# Tuning a nanobody against a bleomycin resistance protein

The target, bleomycin resistance protein from Sinomicrobium oceani: MLKAIHPKLPMRNKNQTRDFYLRKLGFKEFGQADFEGYLMIEKDSVQLHFFEFVDLDPKENYGQVYIRTDTIDALYQQLLERNISIHPNGALENKLWGQREFSILDPDNNLLTFGQDIKKHRY

The starting nanobody: QVQLQESGGGLVQAGGSLRLSCAASGSGSIILETGWYRQAPGKEREQVAGIARDGGTNYADSVKGRFTISRDNDTVYLQMNSLKPEDTAVYYCAAIAIDLVSRKMRLDYWGQGTQVTVSS

Predicted structure:
């Protein structure tokens, strides 16, 4: 039985990534050890890892995750209050595929899409 | 980006037929599915029919056997036969696409809607 999946995304600057996810998105660091060039963070049941890639060109970064939530409207408002920019094509909307979604970019242009099932608005 | 332009709506008597057209234009996207949706006054919007990139079709139970979705190049059609007053609604064309410019996002696009009125 598979237990979990923890995406590994690139980061150019560990302190910048740590600050974004902890201060803006409300994640916490995971684990007791602080590894050079590597960051593990968690929030609720979600865990993300980051590996250092100093020479990353953000325009060439295709890192992305889809994060399911049951409180998407509240999450969206919290992120707006923290001055997080919403992706121009990723405003909070009900989508044809049965998800209410929004998207943001992290400091390295990793794409985070948050989605919630639409039970009464399937279309 | 995708732009959808609908046409073919109007007034028709019960038992009649209409053919709706949805012309897709734009660049930088791959359309995965195009569908027809409808919304009657005071009701929730519902999918009527869809056609996938590979040609697979689907229909709402309420229209099976009466409506046919098809595609010719960049235009998707909805042939509506044996129309009933309960088919009266605003009909919308919508598409699900992959945005090649961002290369990351699945997006949906909607037309403006066209009125279909079926008189008894």
């Amino acid at each position: 039985m598979l237990k979990a999946i923890h995406p590994k995304l690139p980061m150019r600057n560990k302190n910048q990534t740590r600050d974004f996810y902890l201060r803006k998105l409300g994640f916490k660091e995971f684990g007791q050890a602080d590894f050079e060039g590597y960051l593990m963070i968690e929030k609720d049941s979600v865990q993300l890892h980051f590996f250092e890639f100093v020479d990353l060109d953000p325009k060439e970064n295709y890192g992305q995750v889809y994060i399911r939530t049951d409180t998407i409207d509240a999450l969206y408002q919290q992120l707006l209050e923290r001055n997080i920019s919403i992706h121009p094509n990723g405003a909070l909307e009900n989508k044809l595929w049965g998800q209410r979604e929004f998207s943001i970019l992290d400091p390295d242009n990793n794409l985070l899409t948050f989605g919630q099932d639409i039970k009464k608005h399937r279309y | 980006q995708v732009q959808l332009q609908e046409s073919g709506g109007g007034l028709v008597q019960a038992g009649g037929s209409l053919r709706l057209s949805c012309a897709a234009s734009g660049s930088g996207s791959i359309i995965l599915e195009t569908g027809w949706y409808r919304q009657a006054p005071g009701k929730e919007r519902e999918q009527v029919a869809g056609i996938a990139r590979d040609g697979g079709t689907n229909y709402a139970d309420s229209v099976k056997g009466r409506f046919t979705i098809s595609r010719d190049n960049d235009t998707v059609y909805l042939q509506m036969n044996s129309l009933k007053p309960e088919d009266t609604a605003v009909y919308y064309c919508a598409a699900i696409a992959i945005d090649l410019v961002s290369r990351k996002m699945r997006l949906d696009y909607w037309g403006q809607g066209t009125q279909v009125t079926v008189s008894s």

The site spanned target loops around Tyr62, Asn89 and Leu96–Trp97, plus neighbouring strands. The nanobody met it with several framework residues and CDR3, its third binding loop, where all the substitutions lay. Numbering is sequential along each chain, without an antibody scheme.

All structures and outcomes here were computed, and none was measured experimentally. Each mutant was compared with its parent sequence, the best design so far, which only an improvement replaced.

## 1. Positions 103, 107 and 108

The first mutant changed arginine 103 to isoleucine, leucine 107 to glutamine and aspartate 108 to valine. The originals had touched target Tyr62, Asn89 and Lys95–Trp97, respectively. Predicted affinity fell sharply. The nanobody shifted, and Val108 lacked aspartate's salt bridge to target Lys95 and hydrogen bond to the Leu96 backbone, plausibly part of the cost.

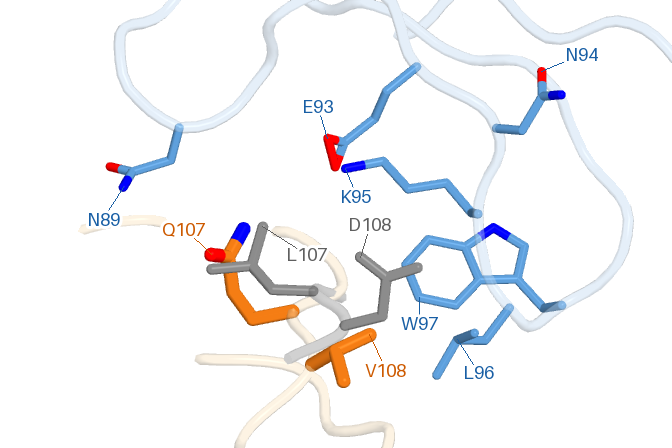
Aspartate 108 to valine and leucine 107 to glutamine (old side chains gray, new orange), with target Asn89 and Lys95 in blue. The close-ups each come from a single predicted structure, whose polar contacts are dashed; some don't hold up in repeat predictions, and the text doesn't count them.

## 2. Positions 96 and 102

Isoleucine 96, against target Leu96 and Trp97, went to phenylalanine, and serine 102, grazing target Tyr62, to tyrosine. The calculation disfavored the pair. Both rings kept the old partners, but binder Tyr37 and Arg103 lost packing, perhaps displaced by the added bulk.

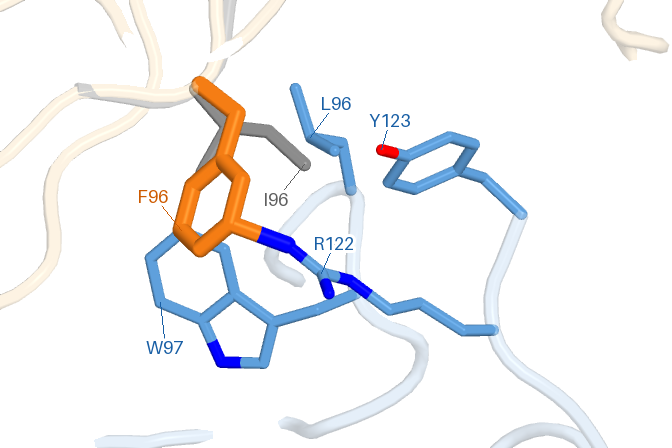
Isoleucine 96 to phenylalanine, with target Leu96 and Trp97.

## 3. Positions 99, 104 and 107

Next came aspartate 99 to glutamine, lysine 104 to isoleucine and leucine 107 to tryptophan. Asp99 had brushed target Asn89, Leu107 had rested on it, and Lys104 had lain near target Gln64. The mutant was far inferior by the score. It could not be placed reliably, leaving no contacts to explain why.

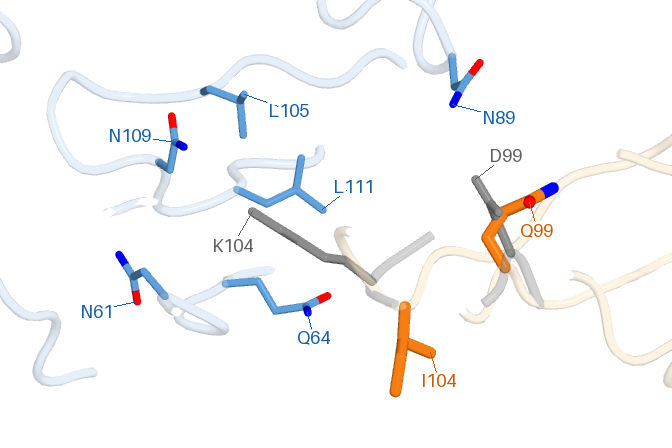
Lysine 104 to isoleucine and aspartate 99 to glutamine, overlaid on the parent's pose, with target Gln64 and Asn89.

## 4. Position 104

Lysine 104, which skimmed target Asn61, Gln64, Asn109 and Leu111, was changed to tyrosine. Predicted affinity rose, and Tyr104 joined the parent sequence. It lay against target Tyr62, suggesting that an aromatic ring suited this surface better than a flexible, charged chain.

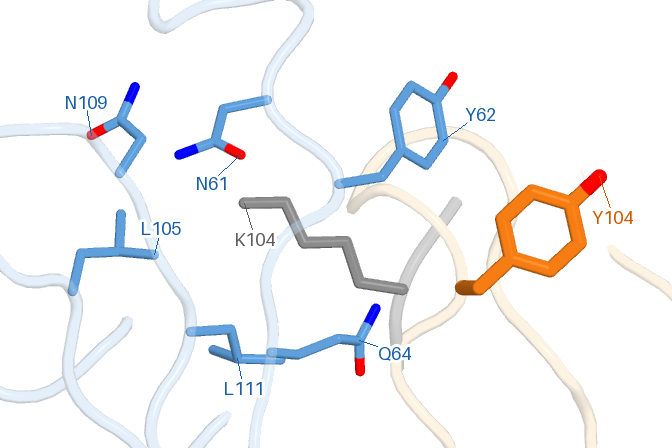
Lysine 104 to tyrosine, with target Tyr62 and Gln64.

## 5. Positions 103 and 106

Arginine 103, now along target Lys59, Asn61, Tyr62 and Gln64, went to histidine. Arginine 106, on target Trp97 and salt-bridged to Glu101, went to leucine. Together they were predicted to be harmful. His103 traded the loop contacts for target Leu105, Asn109 and Leu111, while Leu106 kept the packing without the bridge. Either loss could have mattered.

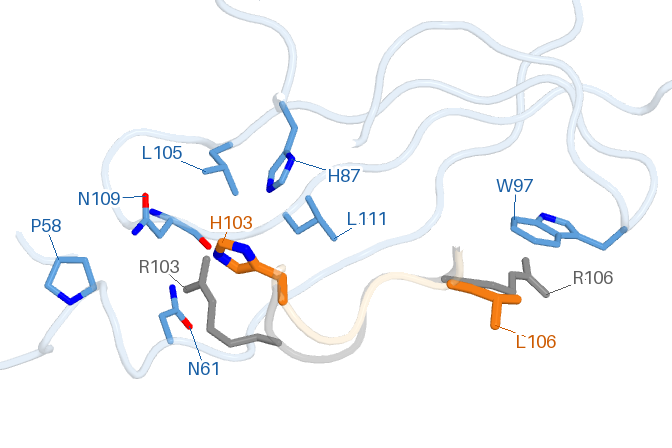
Arginine 103 to histidine and arginine 106 to leucine, with target Trp97, Asn109 and Leu111.

## 6. Positions 94, 103 and 107

This mutant took alanine 94 to tryptophan, arginine 103 to methionine and leucine 107 to tyrosine, at sites facing target Leu96, the Tyr62 loop and Asn89, respectively. It was strongly disfavored by the calculation. No dependable binding arrangement emerged, so crowding by the two large rings was only a guess.

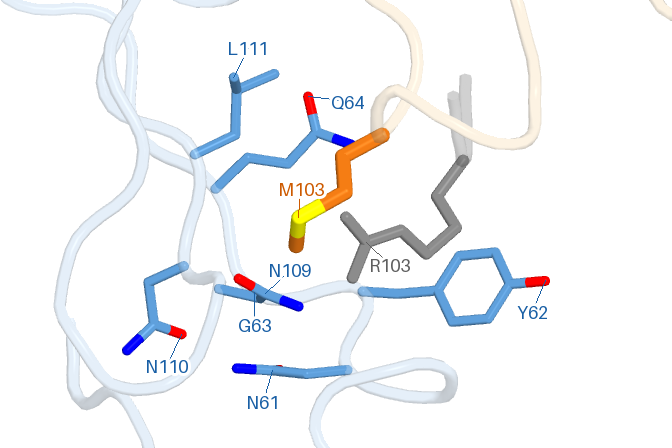
Arginine 103 to methionine, overlaid on the parent's pose, with target Asn61–Gln64.

## 7. Positions 94 and 108

Alanine 94, lightly touching target Leu96, went to glycine, and aspartate 108, the partner of target Lys95, to serine. Predicted affinity decreased steeply. Ser108 retained only its contact with target Leu96, probably being too short, and lacking the charge, to stand in for aspartate. Glycine may also have loosened the loop's base.

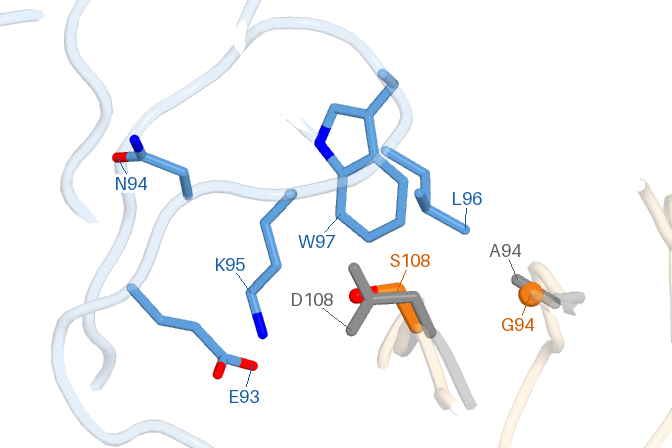
Aspartate 108 to serine and alanine 94 to glycine, with target Lys95–Trp97.

## 8. Positions 99 and 103

Aspartate 99, at the edge of target Asn89, went to tyrosine, and arginine 103, on the target's Tyr62 loop, to histidine. Superior by the score, this became the parent sequence. His103 hydrogen-bonded to the target backbone at Asn61, Gly63 and Asn109 and nestled among Tyr62, Gln64 and Leu111. Tyr99 stayed peripheral, while binder Gln1 gained a hydrogen bond to target Asn89. Histidine's compact polar ring seemed well matched, though its effect was not isolated.

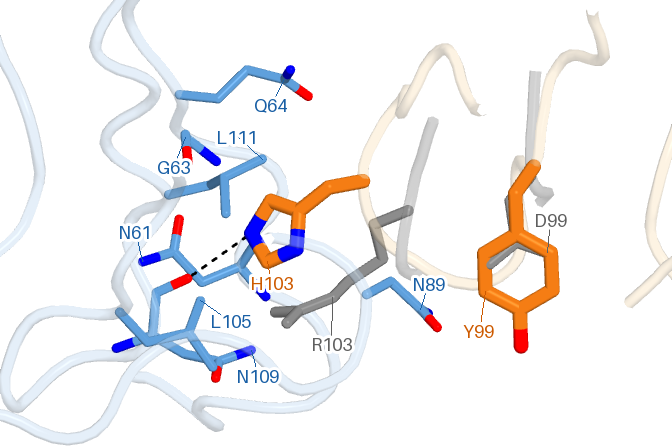
Arginine 103 to histidine and aspartate 99 to tyrosine, with target Asn61, Gly63, Asn89 and Asn109.

## 9. Positions 99, 103 and 106

Tyrosine 99, near target Asn89, went to isoleucine, histidine 103, bonded to the target backbone, to valine, and arginine 106, on target Trp97, to valine. A large fall in predicted affinity followed. Ile99 made no stable contact, Val106 stayed on Trp97, and Val103 touched only target Leu111. Losing histidine's hydrogen bonds likely contributed.

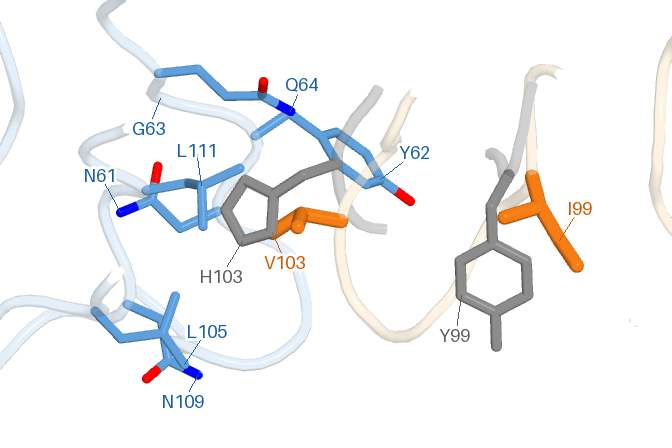
Histidine 103 to valine and tyrosine 99 to isoleucine, with target Asn61, Asn109 and Leu111.

## 10. Positions 99, 106 and 108

The substitutions were tyrosine 99 to phenylalanine, arginine 106 to threonine and aspartate 108 to serine, beside target Asn89, Trp97 and Lys95, respectively. They were predicted to be very harmful. Phe99 settled against Asn89 and Thr106 against Trp97, but Ser108 lost the salt bridge, again pointing to a need for negative charge.

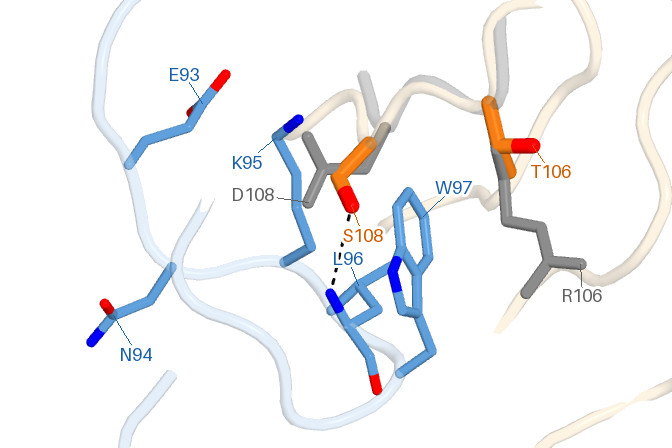
Aspartate 108 to serine and arginine 106 to threonine, with target Lys95–Trp97.

## 11. Position 107

Leucine 107, resting on target Asn89, was changed to lysine. Predicted affinity decreased. Lys107 added a hydrogen bond to Asn89, but binder Asp108 lost contact with target Trp97. The bond may not have repaid the cost of drawing a charge away from water.

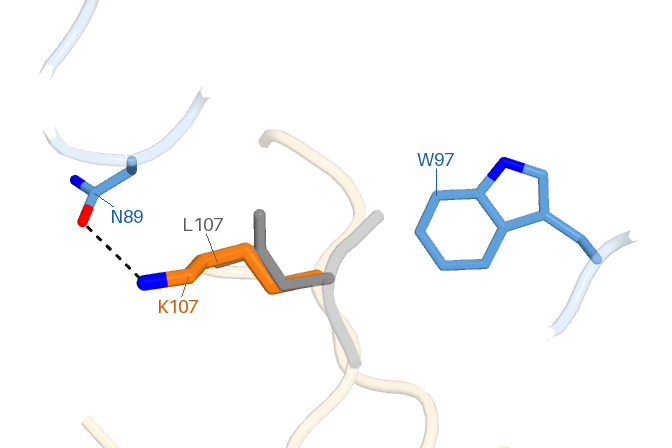
Leucine 107 to lysine, with target Asn89 and Trp97.

## 12. Positions 102, 105 and 106

Serine 102, near target Tyr62, went to tyrosine, as did methionine 105, on target His87, Asn89 and Leu111. Arginine 106, on target Trp97, went to methionine. By the score, the result was markedly inferior. Tyr102 made only glancing contacts and the other two kept their partners. Binder His103 lost its packing against target Gln64, which hardly explained so large a drop.

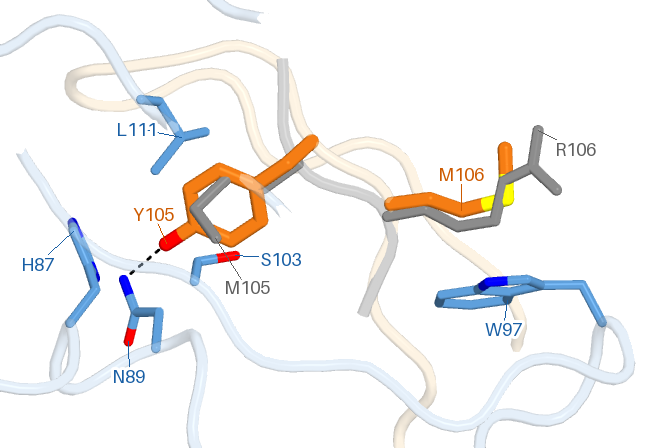
Methionine 105 to tyrosine and arginine 106 to methionine, with target His87, Asn89 and Trp97.

## 13. Position 95

Alanine 95, in faint contact with target Leu96, was changed to tyrosine. This was disfavored by the calculation. The ring gained no packing, and binder Gln1 lost its bond to target Asn89, possibly through an indirect rearrangement.

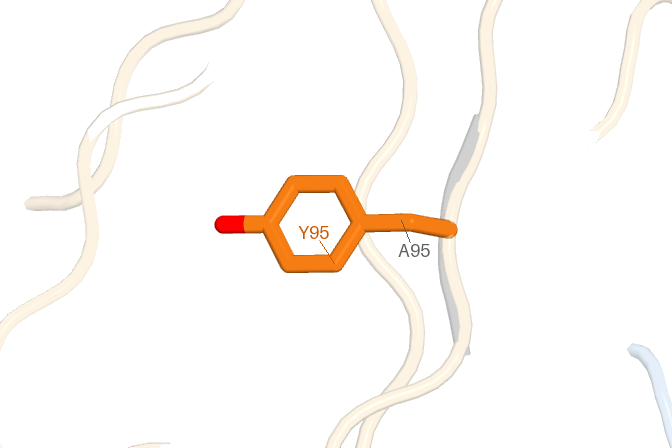
Alanine 95 to tyrosine, with no target residue near enough to draw.

## 14. Positions 95, 103 and 104

Alanine 95, near target Leu96, went to valine, while histidine 103 went to serine and tyrosine 104 to asparagine, both having contacted target Gln64. Predicted affinity fell substantially. Val95 and Asn104 only grazed the target. Ser103 bonded to Gln64 through its backbone and touched target Leu111, but seemed too small to reproduce histidine's network.

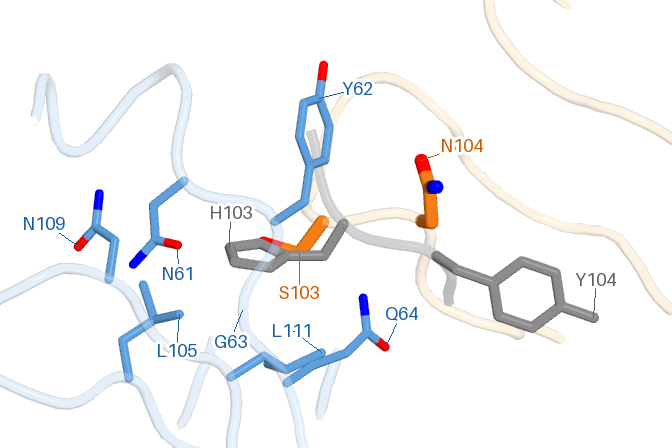
Histidine 103 to serine and tyrosine 104 to asparagine, with target Tyr62, Gln64 and Leu111.

## 15. Positions 101, 102 and 106

Valine 101, without a stable partner, went to aspartate, serine 102, grazing target Tyr62, to threonine, and arginine 106, on target Trp97, to leucine. The calculation favored the trio, and all were kept. Thr102 hydrogen-bonded to the backbone of target Lys59 and lay along Glu60–Tyr62, a plausible but unisolated source of the gain. Asp101 brushed target His87, and binder Glu44 gained a salt bridge to target Arg122. Leu106 stayed on Trp97 and, unlike in mutant 5, replaced an arginine with no bridge to lose.

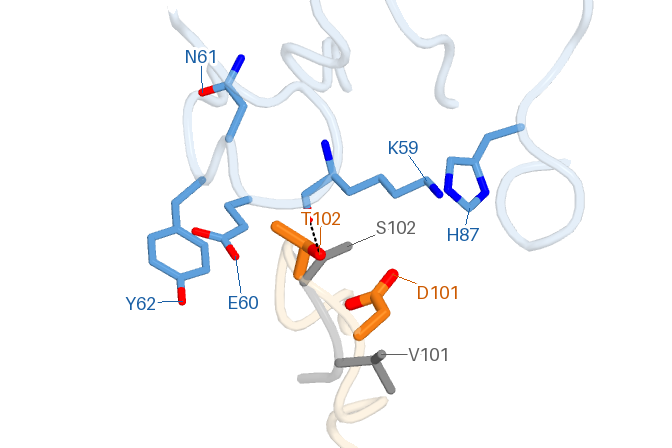
Serine 102 to threonine and valine 101 to aspartate, with target Lys59–Tyr62 and His87.

## What the predictions favored

Mutant 15 was the best design, far superior to the start by the score: QVQLQESGGGLVQAGGSLRLSCAASGSGSIILETGWYRQAPGKEREQVAGIARDGGTNYADSVKGRFTISRDNDTVYLQMNSLKPEDTAVYYCAAIAIYLDTHYMLLDYWGQGTQVTVSS

It carried the new residues Tyr99, Asp101, Thr102, His103, Tyr104 and Leu106, and its interface was modelled with confidence.

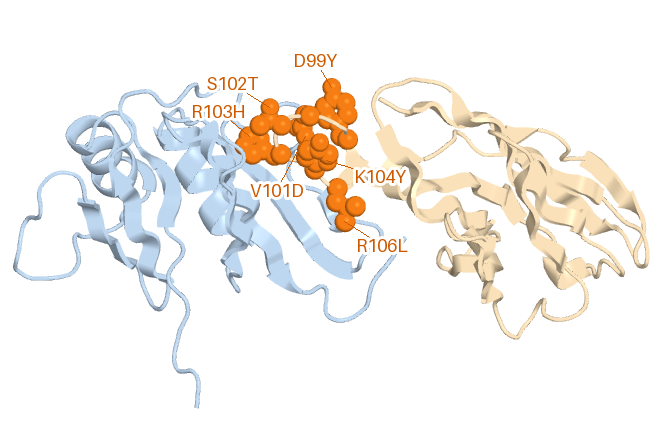
The final complex, with the target pale blue, the binder pale orange and the changed side chains as orange spheres.

The predictions favored two anchors. At one, binder Asp108 paired with target Lys95, while hydrophobic binder residues Tyr37, Ile96, Leu106 and Trp110 covered target Leu96 and Trp97. At the other, compact polar side chains, binder Thr102 and His103, bonded to the backbone of the target's Tyr62 loop. Between them, binder Met105 and Leu107 supplied nonpolar packing around target Asn89. Tyrosine at binder position 104 was the only substitution predicted to be helpful on its own, although its initial packing did not persist.

The calculation argued against lysine at binder position 107 and tyrosine at 95. Every mutant that removed Asp108 or His103 was strongly disfavored, though each carried other substitutions too. Extra aromatic bulk at 94, 96, 102, 105 or 107 also appeared only in disfavored combinations.